# Editing a nanobody against a DUF2187 domain-containing protein

The target is a DUF2187 domain-containing protein from Bacillota.

Target sequence: MAKKARKAKIGDHILFLRKDQTFLGIVEIVRDNSVIVEISKEAAKELGYETNKTVVKHFNYVVIKDIATA

Starting nanobody, numbered sequentially along the chain: QVQLVESGGGLVQAGGSLRLSCAASGSTFSINLMGWYRQAPGKQRELVAAILNSGSTGYGDFVKGRFTISRGNAKNTVYLQMNSLSVEDTAVYYCAASVLTRGGYYIDYWGQGTQVTVSS

Predicted structure:
């Protein structure tokens, strides 16, 4: 098992798949097996969520670096 | 409408390499990112790698430095270089092109998929 410190950190932008759509989230909390991310209100509405936060397991996202510089 | 054509899949021995290619055509001006996803039988589709128009990249945790996404000279073509393949990498690999909505989420256009099979 290759060990890679590739868990997202607080403030990172991540991409994740939910209901066959790609969403952007901003990491607020890092847990052992997952992150809690903030998504837009519009994304939450699209997903049918009542809050703009959701849980994404570490295996189910990619971290996108340098978004702020682009 | 965006159309995607993947190529480069096939059978490879464990430890081997493959390079996947994907070309997007149609209404490509709106594409904000392209990426590779995969789905093994009985499993959920998972994000493998993504590349933004800016050139920024991201990889799924399971990639472990073995795969590289890159963009061709024409920005509507992407590649996935896959090295050190293992049986766990066996899946159908899908290319996707994604258009950012005003609502901060993406509309994805999917290719038909290309089979990658890694034999032990």
């Amino acid at each position: 098992m290759a060990k890679k410190a590739r868990k997202a950190k607080i403030g990172d932008h991540i991409l994740f798949l939910r209901k066959d759509q790609t969403f952007l989230g901003i990491v607020e909390i890092v847990r052992d097996n997952s992150v809690i991310v903030e998504i837009s209100k519009e994304a939450a509405k699209e997903l049918g969520y009542e809050t703009n936060k959701t849980v994404v397991k570490h295996f189910n996202y990619v971290v996108i670096k340098d978004i702020a510089t682009a | 409408q965006v159309q995607l054509v993947e190529s480069g899949g096939g059978l490879v021995q464990a430890g081997g390499s493959l390079r996947l290619s994907c070309a997007a055509s149609g209404s490509t001006f709106s594409i904000n990112l392209m990426g590779w996803y995969r789905q093994a039988p009985g499993k959920q589709r998972e994000l493998v790698a993504a590349i933004l128009n800016s050139g920024s990249t991201g990889y799924g945790d399971f990639v472990k430095g073995r795969f590289t996404i890159s963009r061709g000279n024409a920005k509507n073509t992407v590649y996935l270089q896959m090295n050190s393949l293992s049986v766990e990498d066996t899946a159908v690999y899908y290319c996707a092109a994604s258009v950012l909505t005003r609502g901060g989420y993406y509309i994805d256009y999917w290719g038909q998929g290309t089979q990658v099979t890694v034999s032990s």

All structures and binding effects described here are computed predictions, not laboratory measurements.

1. The first candidate combines L52P in CDR2 with G103P in CDR3 and is predicted to be helpful. P52 lies against target I64 and I67, as the leucine did. P103 keeps the glycine's backbone hydrogen bond to target S40 and adds packing against E42 and A70. Binder S54 and L100 also gain contact with target D66 and A68, respectively. The prolines may stiffen their loops in a useful shape, though neither can be credited alone. This becomes the running best.

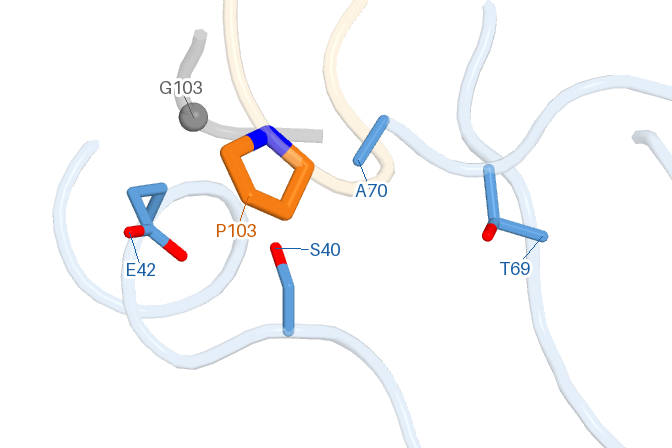
G103P beside target S40, E42 and A70, with the old side chain gray, the new one orange and target residues blue. Each close-up shows one of several predicted models, with close polar atoms joined by dashes; the discussion ignores those that don't recur across predictions.

2. P52I with Y106W gives a large predicted loss. In the running best, P52 touches target I64 and I67, while Y106 meets target T22 and hydrogen-bonds to the backbone of A68. The candidate cannot be placed reliably on the target, so there are no new contacts to explain the result. Both edits are dropped.

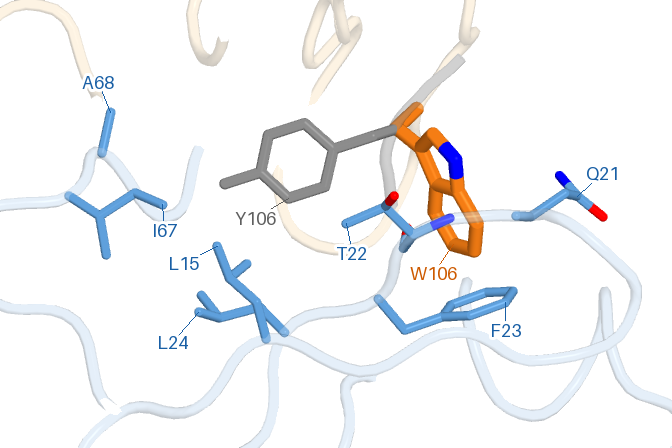
Y106W overlaid on the earlier design's pose, near target L15, T22, I67 and A68.

3. Together, S56R, Y105I and I107Y are predicted to be harmless, with no clear gain. I105 gives up the tyrosine's hydrogen bonds to target Q21 and E46 and settles against F23, E42 and A43. R56 stays on target K65, and binder position 107 makes no lasting contact before or after. Binder R102 gains a salt bridge to target E46, while binder S54 loses target D66. These exchanges may cancel, and the running best stands.

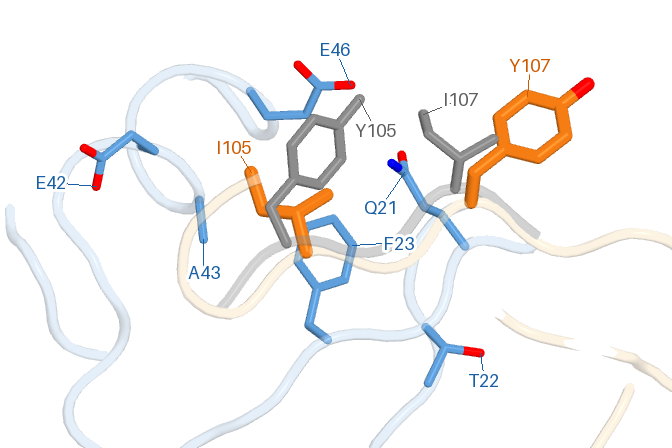
Y105I and I107Y with target Q21, F23, E42, A43 and E46.

4. G58A plus V99S is computed to be strongly unfavorable, and no dependable binding arrangement emerges. Binder G58 only grazes target V62, V63 and I64, and V99 has no persistent target contact, so the old contacts do not explain the loss. The pair is discarded.

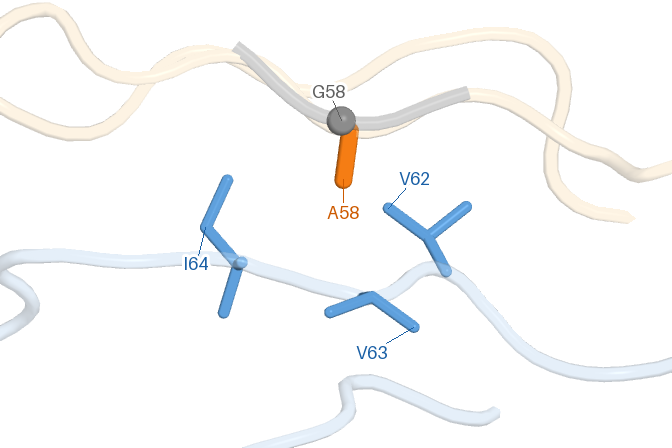
G58A superimposed on the earlier design's pose, beside target V62, V63 and I64.

5. L33Y in CDR1 and S54K in CDR2 are predicted to be very harmful together. The nanobody sits differently: Y33 touches target I67 as well as the leucine's partner L15, and K54 lies at target Q21, whereas serine bonded to the backbone of D66. Either larger side chain might be hard to fit into the original arrangement. Neither is kept.

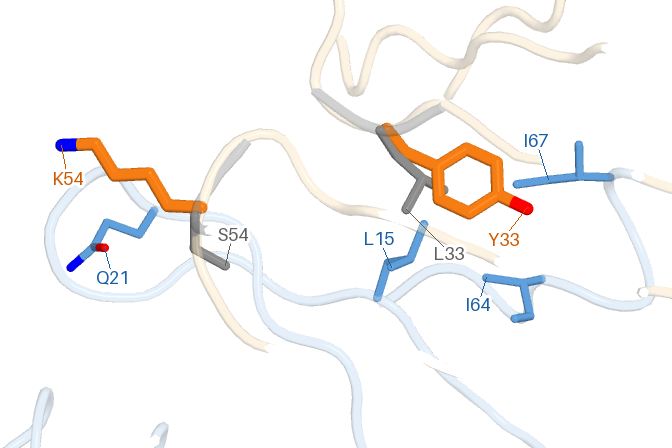
S54K and L33Y near target L15, Q21 and I67, with the old binder overlaid on the new pose.

6. S56R, T101S and D108N bring a predicted gain. Where D108 bonded only to target T22, N108 keeps a hydrogen bond there and also engages Q21 and the backbone of D20. Binder W110 reaches D20 too. R56 bonds backbone to backbone with target K65, binder position 101 remains without steady contact, and binder S54 loses target D66. A neutral amide plausibly suits the neighborhood of acidic D20 better than a carboxylate, but that edit is not isolated. All three enter the running best.

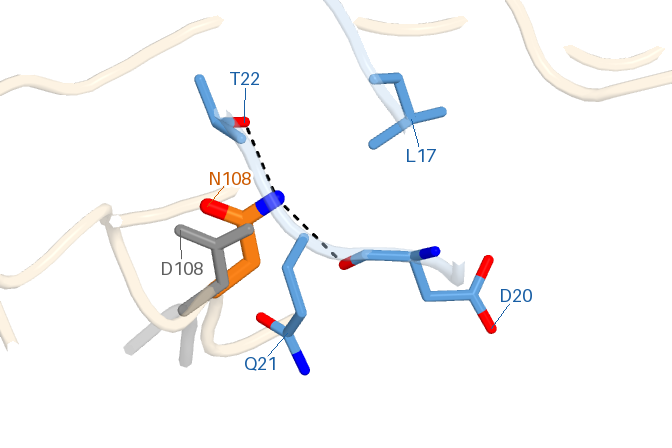
D108N with target L17, D20, Q21 and T22.

7. Pairing L33G with P103L is computed to be highly unfavorable. Glycine gives up the leucine's packing against target L15 and I67. L103 still touches target E42 but lacks the proline's contact with A70 and its backbone bond to S40. Binder CDR2 contacts with target I64 and K65 also disappear, suggesting a wider loosening. The running best is unchanged.

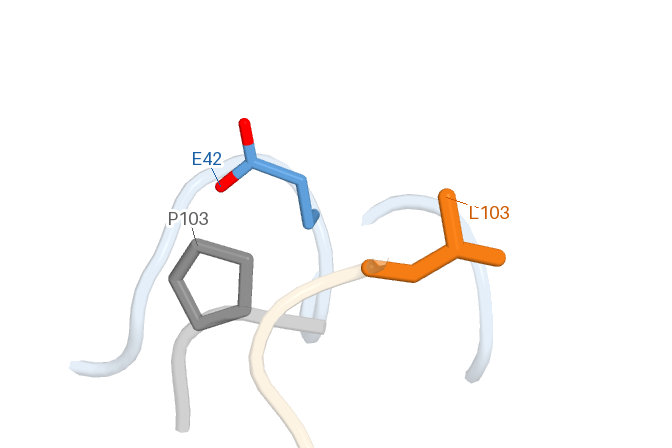
P103L beside target E42, with the old binder superimposed on the new pose.

8. The candidate carrying G58A and Y105I is computed to be favorable. A58 rests against target V62 and I64, which glycine only brushed. I105 trades the tyrosine's hydrogen bond to target E46 and its contact with Q21 for packing across F23 and the helical residues E42, A43 and E46. Better nonpolar fit at either site could account for the gain, and both edits join the running best. Since alanine is tolerated here, V99S becomes the likelier cause of the loss in candidate 4, although the backgrounds differ.

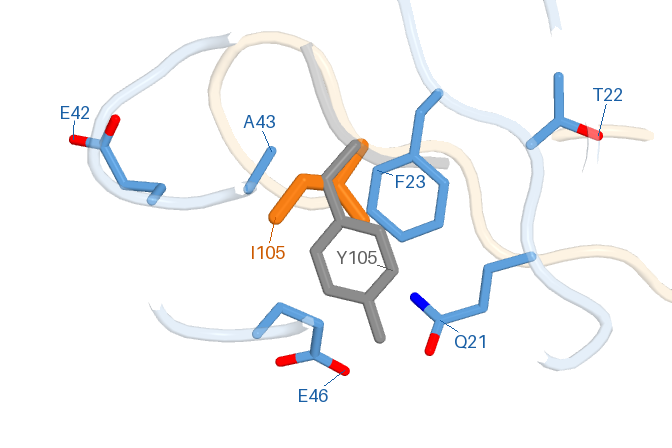
Y105I among target F23, E42, A43 and E46.

9. P103K with G104S is predicted to be harmful. K103 retains the backbone bond to target S40 but leaves E42. S104 preserves the glycine's backbone bonds to target L24 and T69 and adds packing on L24, while binder L33 loses target L15. With the hydrogen bonds intact, the cost may lie in loop shape, for which proline and glycine have unusual preferences. Neither edit is retained.

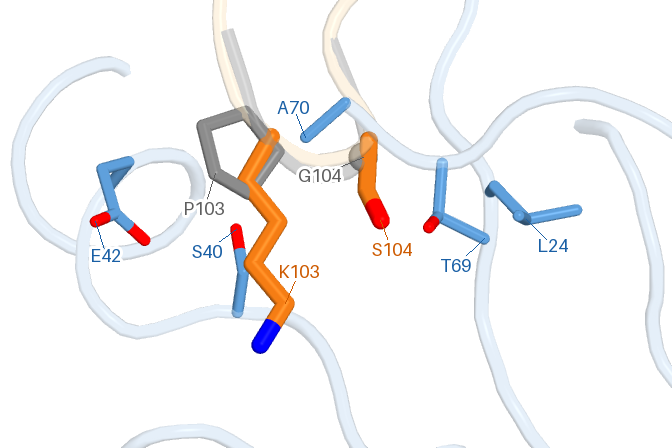
G104S and P103K with target L24, S40, E42, T69 and A70.

10. P103G and Y106F produce a predicted loss and are set aside. Returning to glycine removes packing against target E42 and A70. F106 keeps the ring contacts with target L15, T22 and I67, but has no hydroxyl to bond with the backbone of A68. Binder L33 and P52 also slip off target I67. Either edit could contribute.

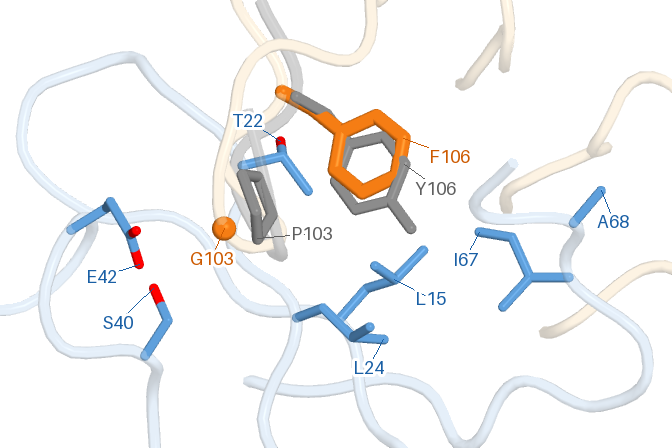
Y106F and P103G with target L15, T22, E42, I67 and A68.

11. For P103D with Y106K, the predicted loss is large, and the running best stays. No trustworthy complex is obtained. The old residues pack against target A70 and against L15 and I67, respectively, so charged replacements are probably ill suited to these nonpolar partners. D103 might also be repelled by target E42.

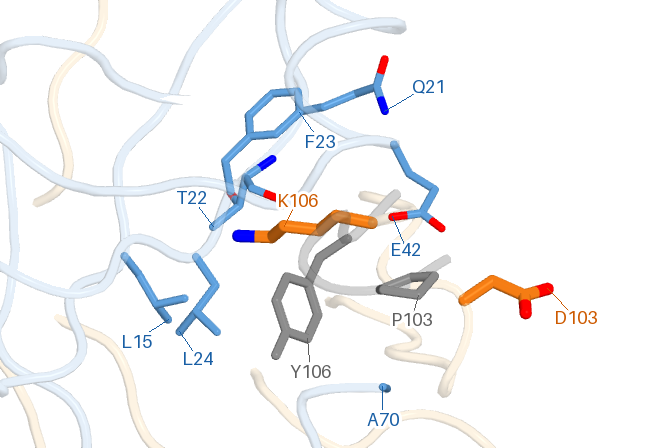
Y106K and P103D laid onto the earlier design's pose, near target L15, T22, E42 and A70.

12. Combining S54R and N108Y is predicted to be severely harmful. Binder S54 bonds to the backbone of target D66, and N108 to target D20 and T22. Bulky replacements may not fit these polar sites, but the candidate's placement is too uncertain to show this. It is not carried forward.

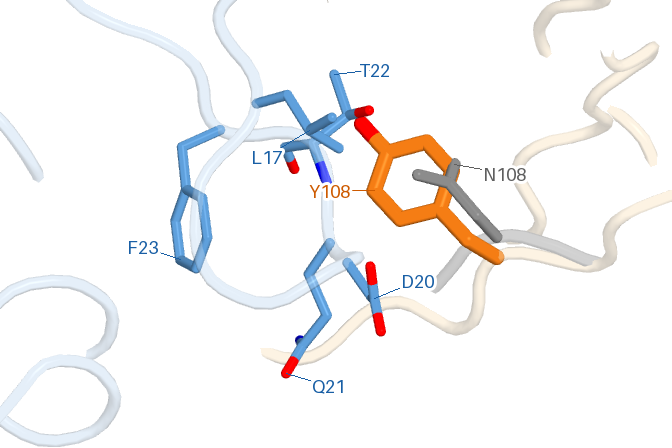
N108Y overlaid on the earlier design's pose, beside target L17, D20, Q21 and T22.

13. L100V, I105Y and N108K are computed to be strongly unfavorable as a set. They alter residues that contact target A68 to A70, the F23 and helix patch, and D20 and T22, respectively, and no reliable new contacts can be assigned. Earlier designs accommodate Y105, so the shorter V100 or the charged K108 seems a likelier source of so large a loss. The running best holds.

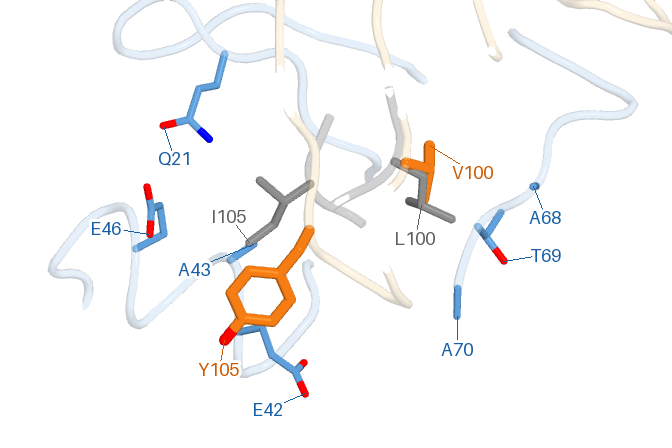
I105Y and L100V superimposed on the earlier design's pose, with target E42, E46, A68 and A70.

14. Y59W, L100D and Y106R lead to another large predicted loss and are discarded. In the running best, Y59 touches target K3, L100 covers target A68 to A70, and Y106 lies against target L15 and I67. The candidate finds no convincing position. Putting charge into largely nonpolar contacts is a plausible cause, though the tryptophan cannot be excluded.

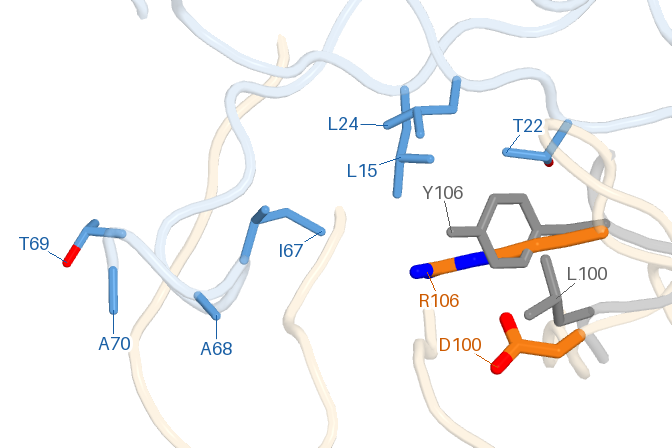
Y106R and L100D with target L15, T22, I67, A68 and A70.

15. I105Y together with Y106F is computed to be unfavorable. Y105 regains its hydrogen bond to target E46 but abandons E42 and A43. F106 loses target L15 and the bond to the backbone of A68. That bond is also missing in candidate 10, which suggests, without isolating it, that the Y106 hydroxyl matters. Neither edit is adopted.

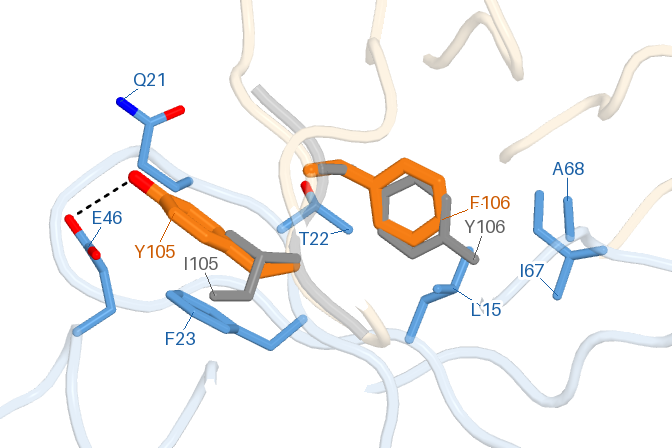
Y106F and I105Y with target L15, F23, E46, I67 and A68.

16. P52D with Y106W is predicted to be very harmful. D52 bonds to the backbone of target A68 but loses the proline's contact with I64. W106 keeps target L15 and T22, yet exchanges I67 and A68 for F23 and L24. Binder S54 and R56 both lose target D66. A carboxylate beside nonpolar target I67, an oversized ring, or both may be responsible. The running best remains.

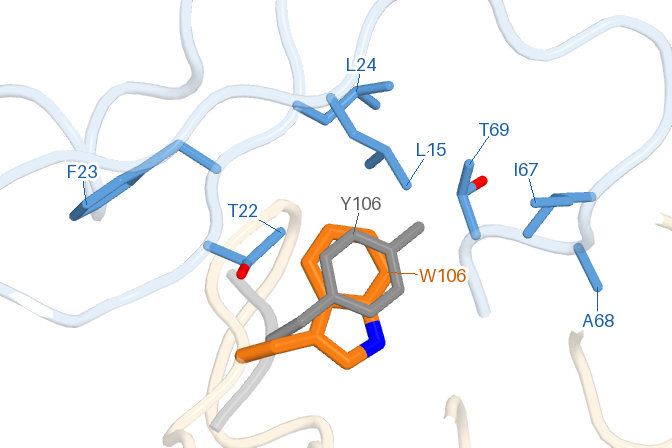
Y106W among target L15, T22, F23, L24, I67 and A68.

The best design overall is candidate 8, which carries L52P, S56R, G58A, T101S, G103P, Y105I and D108N. It is a large predicted gain over the start, with a confidently modelled interface.

Final sequence: QVQLVESGGGLVQAGGSLRLSCAASGSTFSINLMGWYRQAPGKQRELVAAIPNSGRTAYGDFVKGRFTISRGNAKNTVYLQMNSLSVEDTAVYYCAASVLSRPGIYINYWGQGTQVTVSS

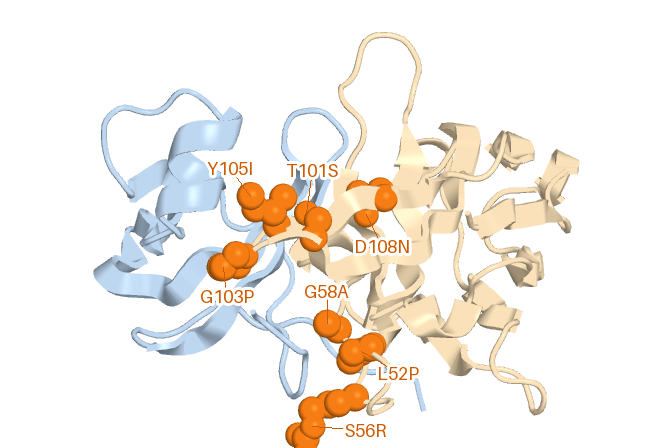
The whole final complex, with the target pale blue, the binder pale orange and side chains that differ from the start as orange spheres.

The predictions favor a binder whose CDR3 combines backbone hydrogen bonds with close packing. Binder P103 and G104 bond to target S40, L24 and T69. A branched nonpolar residue at binder 105 covers target F23 and the helix, while binder L100 lies along target A68 to A70. Tyrosine at binder 106 offers a ring to target L15 and I67 and a hydroxyl to A68, and a compact neutral amide at 108 suits target D20 and T22.

Outside CDR3, the favored design sets modest nonpolar side chains, binder L33, P52 and A58, against the target patch of L15, V62, I64 and I67, with a small polar S54 beside target D66. The unedited framework residues Y37, R45 and W110 cover target L17, and binder L47 meets target L15 and V62. Although the edits always come in groups, the predictions argue against charge at binder 52, 100, 103 or 106, bulky residues at 54 or 108, large size changes at 33, and replacing Y106 or, probably, V99.